Q: What is the target, and where does the binder sit?

A: It is a bacterial thioesterase. The site is a largely hydrophobic stretch of strands, bordered by helices and loops. All structures here are models, and every change in binding comes from prediction, not measurement.

Q: The target sequence is: MFDDAAYHMLYSVFGWTGSSDNENRIAWADVQHTIDYKAEVSAGDILEIEAKLTKIGNKSITIYYEMKNIGNNEVAATLQVISVLFDLQTRESVVISEDLKDLASKHFR

The starting minibinder, 77 residues long, is: SSIIAILPFLLRLLARAASDNGEGSESQMMALQMLMEMMEELQREESKSGSSEELREIAKEIQDALAKILKKLFKSQ

Co-folded model of the target and the binder:
Amino acid sequence: MFDDAAYHMLYSVFGWTGSSDNENRIAWADVQHTIDYKAEVSAGDILEIEAKLTKIGNKSITIYYEMKNIGNNEVAATLQVISVLFDLQTRESVVISEDLKDLASKHFR
Amino acid sequence: SSIIAILPFLLRLLARAASDNGEGSESQMMALQMLMEMMEELQREESKSGSSEELREIAKEIQDALAKILKKLFKSQ
Repeated sequence: MFDDAAYHMLYSVFGWTGSSDNENRIAWADVQHTIDYKAEVSAGDILEIEAKLTKIGNKSITIYYEMKNIGNNEVAATLQVISVLFDLQTRESVVISEDLKDLASKHFR
Repeated sequence: SSIIAILPFLLRLLARAASDNGEGSESQMMALQMLMEMMEELQREESKSGSSEELREIAKEIQDALAKILKKLFKSQ
């Protein structure tokens, strides 16, 4: 299972979680992380991050991150995350509401 | 909404990731994801309201943490 601190962090940064109401007991769970290392990152490097929502499924979203080193204009790393919406009481995946889809789409544009 | 509001949780996340000696752990991958999200949000904030000393200091901390996490993940192969 995932950490309560990670939930709060994800909610605070993304604003799309919809978990501000503890009674809902709905949470995102990352089910897959795929990282690709392309180049070394050193202290003092200035990094630019892009995050894109590459898929909105019925019960999951796929997020793609690209880390670029500005000094040499090279991609240093990429990260793909598949995240599923779960009901913590039933421990089953749930359909992503239209409100949550809208929040995610606005966040990642 | 405000990146500054999440700073205390960022510090907790960094402390946990730094103390975790597991190989390529889920906590390190979550920390990597969260740090990347925070950095991207900082970039959006700078685009809208211009840079500030506070935003630059936070960005430096996040970039240093990203370099550390990547080194751990890279060396655990």

Each mutant is compared with the parent, the best design so far, which stays until something beats it. What happens with M to N at binder position 29 plus A to V at 67?

A: The mutant is predicted to bind far worse. In the parent, M29 rests against target H33 and I35, and A67 against target V41. The mutant cannot be placed reliably, so neither substitution can be singled out.

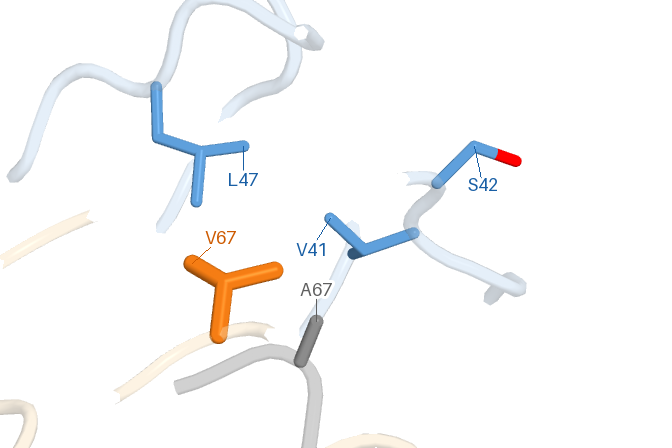
A to V at position 67 near target V41, S42 and L47, with the old side chain gray, the new one orange and target residues blue. In every panel, a dashed line is a polar contact in that particular model; a bond that most other predictions lack is treated as absent in the text.

Q: And E to Y at position 37 with F to D at 74?

A: Predicted binding is about unchanged. The tyrosine trades hydrogen bonds to target Y65 and H107 for ones to W16 and the Y11 backbone, while the aspartate only grazes target Y37, where phenylalanine packed. The pose shifts, and gains may offset losses.

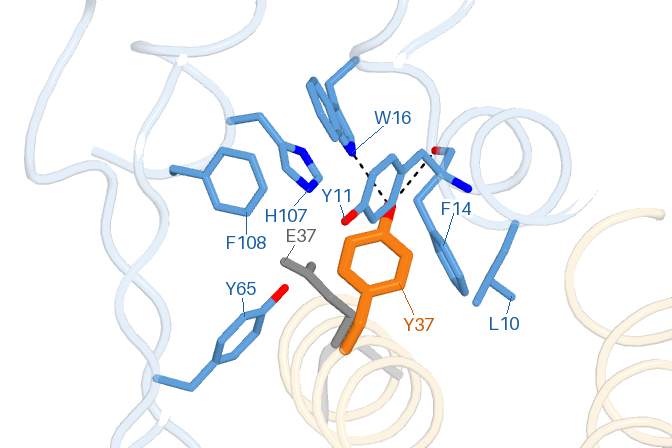
E to Y at position 37, with target Y11, F14, W16 and Y65.

Q: What about M to F at position 38 and L to W at 73?

A: This pair badly underperforms in silico. Binder M38 has no steady partner in the parent, and L73 touches target Y37. No dependable pose emerges, so crowding by the rings is only a guess.

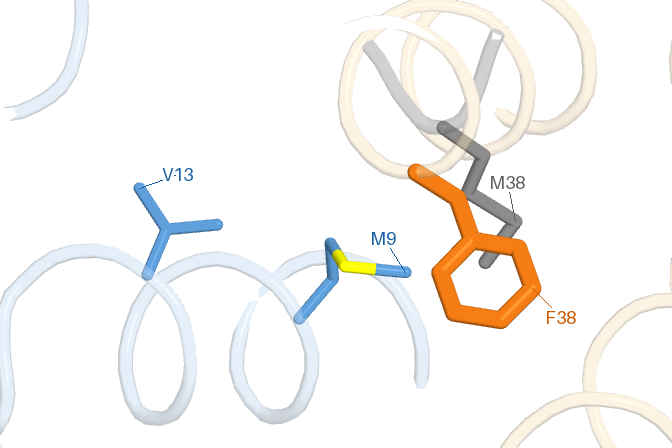
M to F at position 38, near target M9 and V13.

Q: M to E at position 36, with L to F at 73?

A: It is a far poorer predicted binder, with no reliable pose. Binder M36 sits among target I49, Y65, M67 and L79, where burying a charge is probably costly, though the change beside target Y37 may contribute.

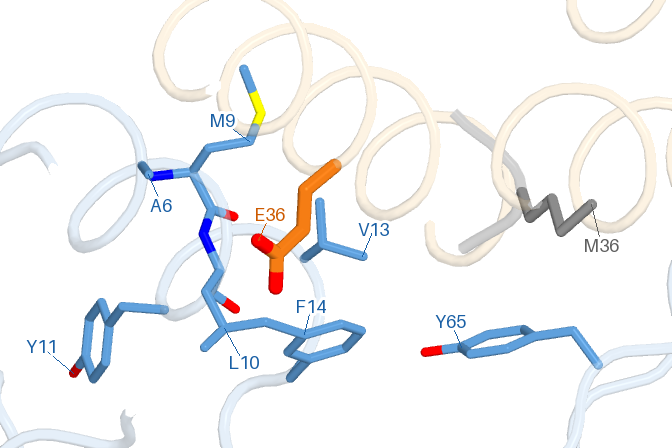
M to E at position 36, overlaid on the parent's pose, with target L10, F14 and Y65.

Q: F to M at position 74?

A: This mutant is predicted to bind better and becomes the parent. Methionine keeps the contact with target Y37, which gains a hydrogen bond to the backbone of binder L73. A flexible side chain may let the helix end settle more comfortably.

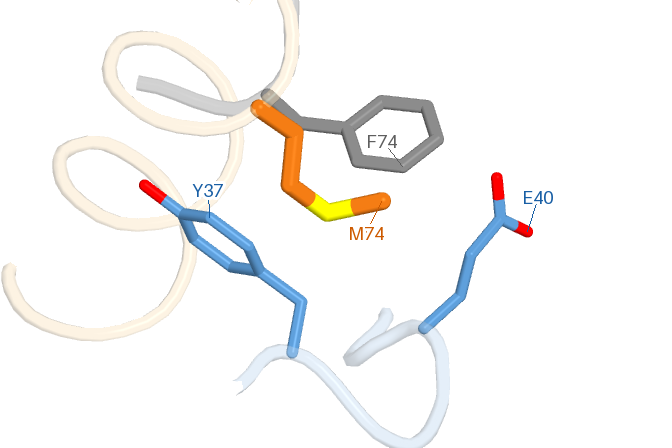
F to M at position 74, beside target Y37 and E40.

Q: How about Q to A at position 33 and M to G at 34?

A: The pair outperforms the parent in silico, and both carry forward. Binder A33 gives up glutamine's hydrogen bonds to target Y11 and Y65 and lies against H33 and L79. Binder G34 loses methionine's contacts with target L10 and Y11. The pose shifts, so smaller side chains may let the second helix reseat, though their separate contributions are unknown.

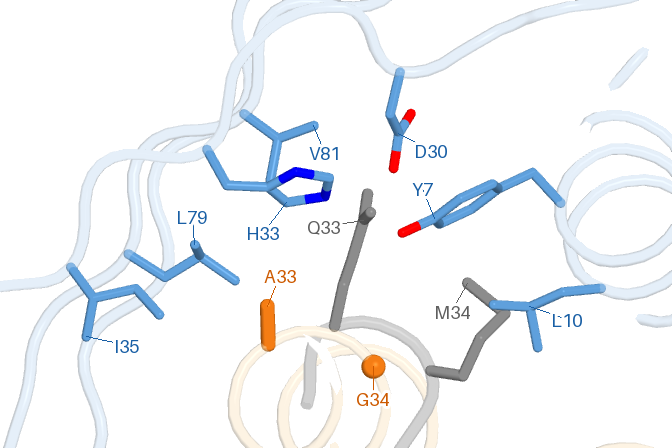
Q to A at position 33 and M to G at 34, with target L10, H33 and L79.

Q: L to N at position 70?

A: It is predicted to bind far worse. Leucine nestles among target Y37, V41 and A76, whereas the mutant has no trustworthy placement. A polar amide probably suits this hydrophobic patch poorly.

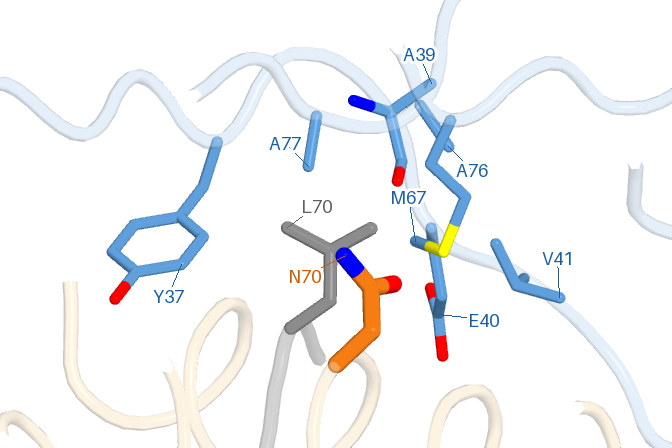
L to N at position 70, among target Y37, V41 and A76.

Q: Q to N at position 63?

A: This is a better predicted binder and the new parent. Asparagine keeps the hydrogen bond to the target's L47 backbone and adds one to the D45 backbone. Being one carbon shorter seems to position the amide for both.

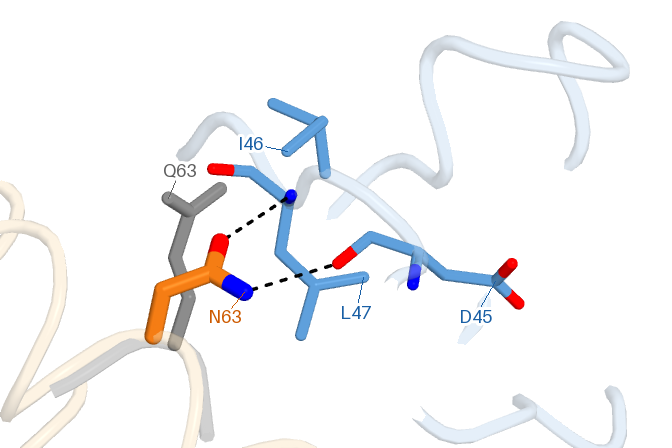
Q to N at position 63, beside target D45, I46 and L47.

Q: What of K to R at position 60 together with L to N at 70?

A: The mutant underperforms by a wide margin in silico. Neither residue at 60 holds a target contact. At 70, packing against target Y37, V41, A76 and A77 gives way to M67 alone as the pose shifts, again suggesting that the leucine matters.

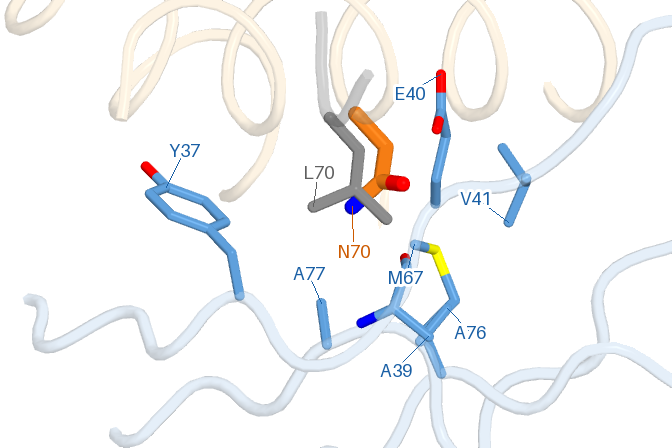
L to N at position 70, with target Y37, V41, M67 and A77.

Q: R to K at position 44?

A: It is predicted to bind worse. Lysine preserves the hydrogen bond to the target's H107 backbone but loses contact with F108. Arginine's broad, flat tip apparently supplies packing that charge alone cannot.

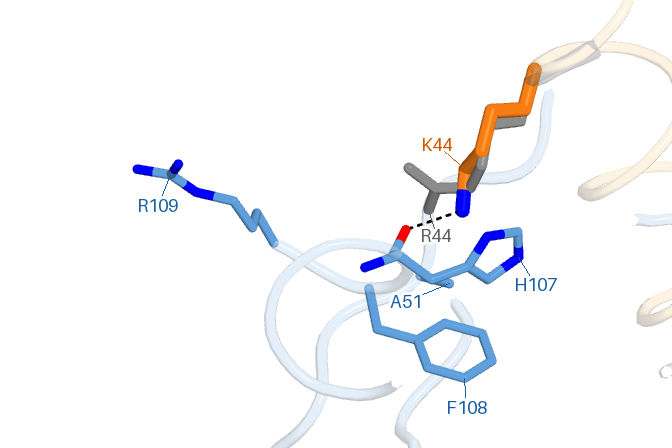
R to K at position 44, near target H107 and F108.

Q: L to F at position 32 and L to A at 35?

A: That gives a poorer predicted binder. Phenylalanine adds target Y37 and M67 to leucine's contact with I35, and position 35 has no steady partner either way. Elsewhere, binder L42 loses target F14 and binder L70 loses target A77, which may outweigh the local gain.

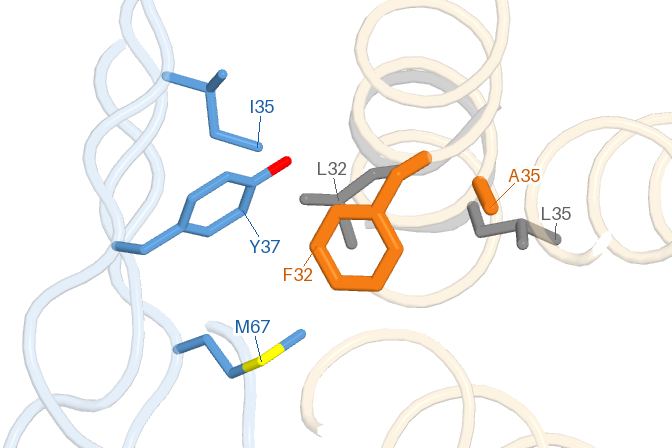
L to F at position 32 and L to A at 35, with target I35, Y37 and M67.

Q: K to R at position 60 by itself?

A: It performs about like the parent in silico and is not kept. Neither side chain engages the target steadily, which points to position 70 as the cause of the earlier pair's decline.

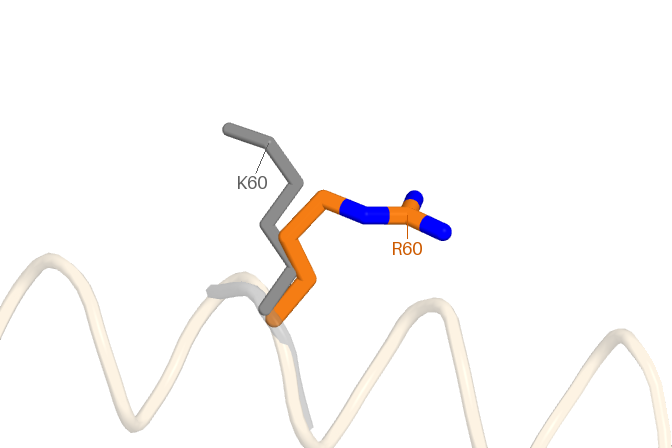
K to R at position 60, with no target residue close enough to draw.

Q: E to R at position 37?

A: This is predicted to bind far worse. Glutamate hydrogen-bonds to target Y11 and H33 and lies against Y65 and V81, despite the nearby negative charge of D30. Arginine forms a salt bridge with target D30 but loses the rest, and the pose moves. Pairing the charges seems not to repay that loss.

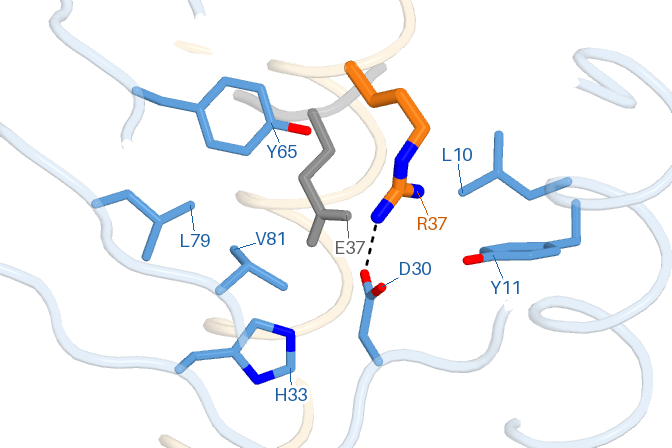
E to R at position 37, with target Y11, D30, H33 and Y65.

Q: E to D at position 37, plus M to H at 74?

A: The pair is a far poorer predicted binder. It alters both the glutamate's hydrogen-bonding site and the methionine lying against target Y37, A39 and E40. Without a credible pose, contacts cannot apportion the damage.

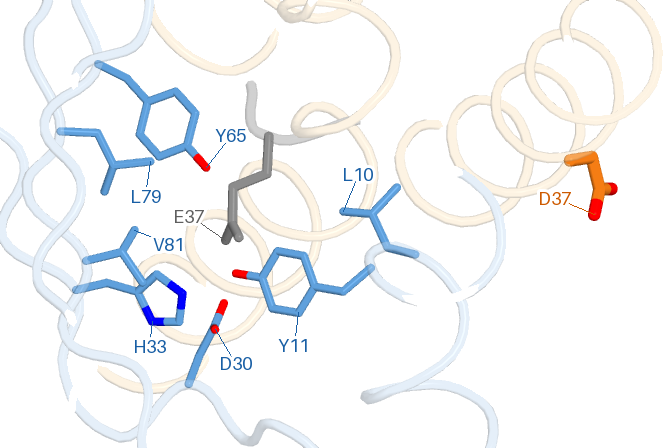
E to D at position 37, overlaid on the parent's pose, with target Y11, H33 and Y65.

Q: And E to D at position 37 alone?

A: It also underperforms heavily in silico. Aspartate touches and hydrogen-bonds to target Y65 but loses Y11, H33 and V81. The charge is unchanged, so reach is the likely problem.

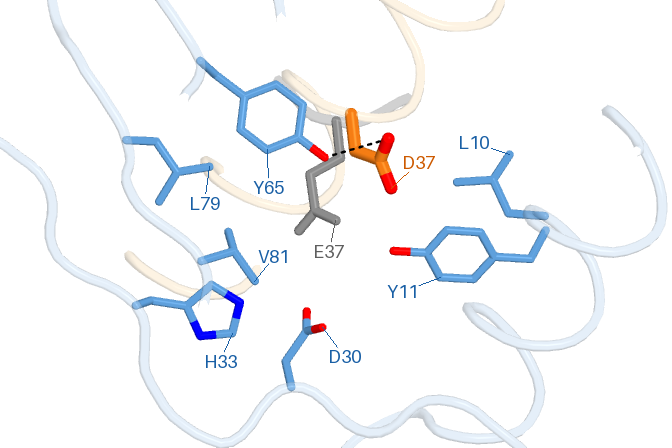
E to D at position 37, among target Y11, H33, Y65 and V81.

Q: M to R at position 29 with E to M at 37?

A: Predicted binding stays about level, so the parent stands. Binder R29 hydrogen-bonds to the target's H33 backbone and packs against I35, which methionine only brushed. Binder M37 replaces glutamate's hydrogen bonds with wider packing across target Y7, Y11, Y65, L79 and V81. That may be a fair exchange, or the arginine may mask a loss.

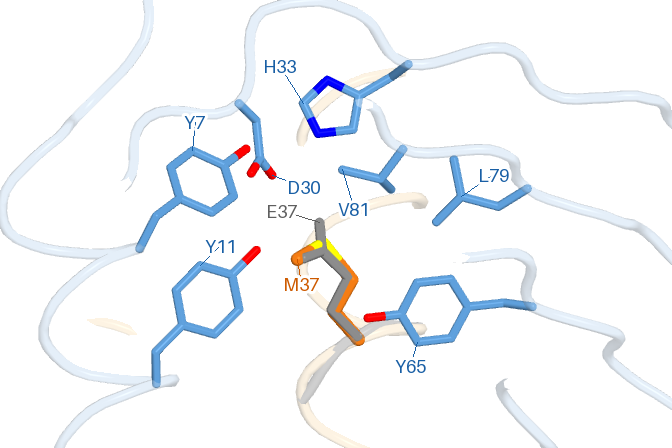
E to M at position 37, with target Y7, Y11, Y65, L79 and V81.

Q: M to R at position 74?

A: The mutant is predicted to bind far worse. Contacts with target Y37, A39 and E40 vanish, and arginine finds no steady partner in the shifted pose. Its length or positive charge may fit poorly, since aspartate was tolerated in an earlier pair.

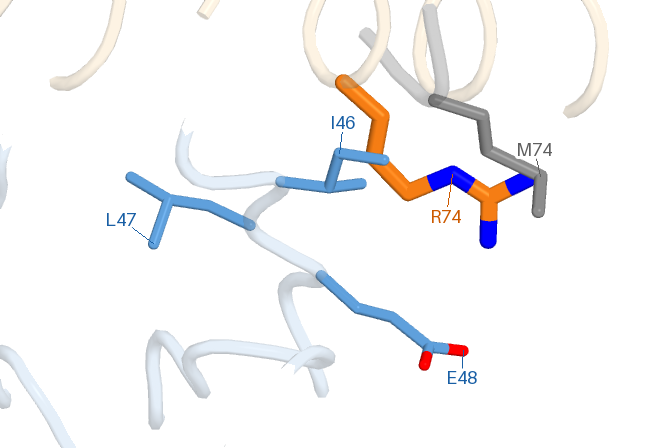
M to R at position 74, with the parent overlaid on the new pose, near target I46, L47 and E48.

Q: I to A at position 6 and M to D at 30?

A: It roughly matches the parent in silico and is not adopted. Binder A6 keeps target V13 but loses F14, while binder D30 swaps packing against target H33 for a hydrogen bond to it. Both positions may be tolerant, or the effects may cancel.

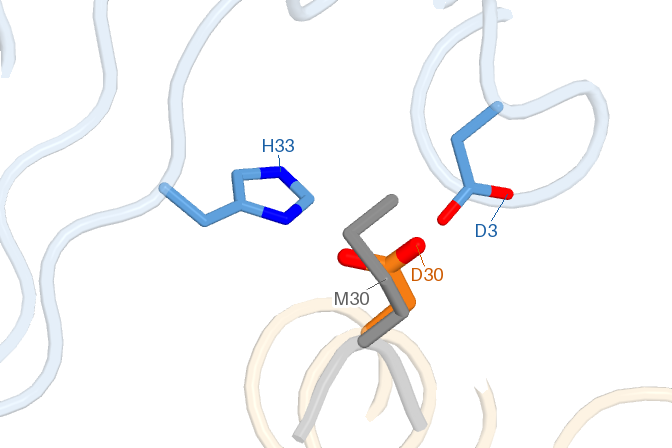
M to D at position 30, near target D3 and H33.

Q: E to M at position 40?

A: It is a far poorer predicted binder. Both side chains touch target I49, A51 and Y65, so local contacts do not explain it. The pose shifts and the first helix rearranges its contacts, with binder I6 losing target F14 and binder F9 losing target L10.

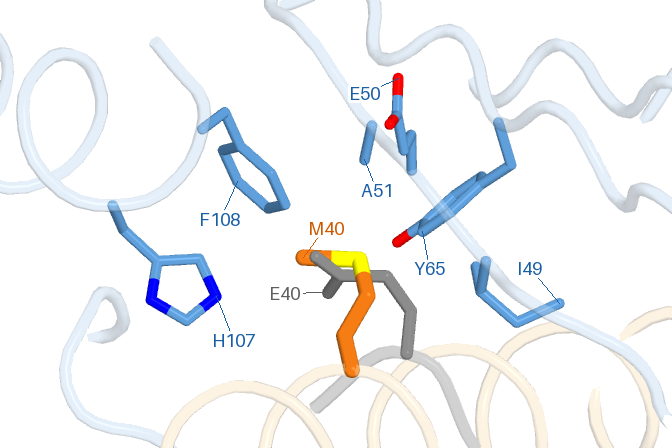
E to M at position 40, with target I49, A51 and Y65.

Q: Which design comes out best overall?

A: The one combining Q to A at position 33, M to G at 34, Q to N at 63 and F to M at 74. It is predicted to bind far better than the start, with a confidently modelled interface.

Its sequence is: SSIIAILPFLLRLLARAASDNGEGSESQMMALAGLMEMMEELQREESKSGSSEELREIAKEINDALAKILKKLMKSQ

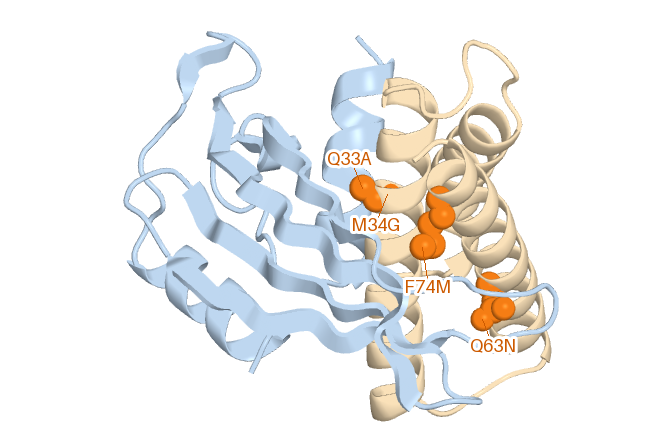
The whole final complex, with the target pale blue, the binder pale orange and side chains that differ from the start as orange spheres.

Q: So what does this target want from a binder?

A: The predictions favor hydrophobic anchors: binder M36 against target I49, M67 and L79, and binder L70 and a flexible M74 around target Y37. They also favor small residues at 33 and 34, taken together.

Polar positions appear to depend on length and shape. The preferred set is glutamate at 37 to reach target Y11 and H33, arginine at 44 for target H107 and F108, asparagine at 63 for the target backbone at D45 and L47, and glutamate at 40. Methionine and tyrosine at 37 are tolerated, though seen only alongside other substitutions.

The predictions argue against asparagine at 70, arginine at 37 or 74, and methionine at 40, and even against conservative swaps to aspartate at 37 or lysine at 44.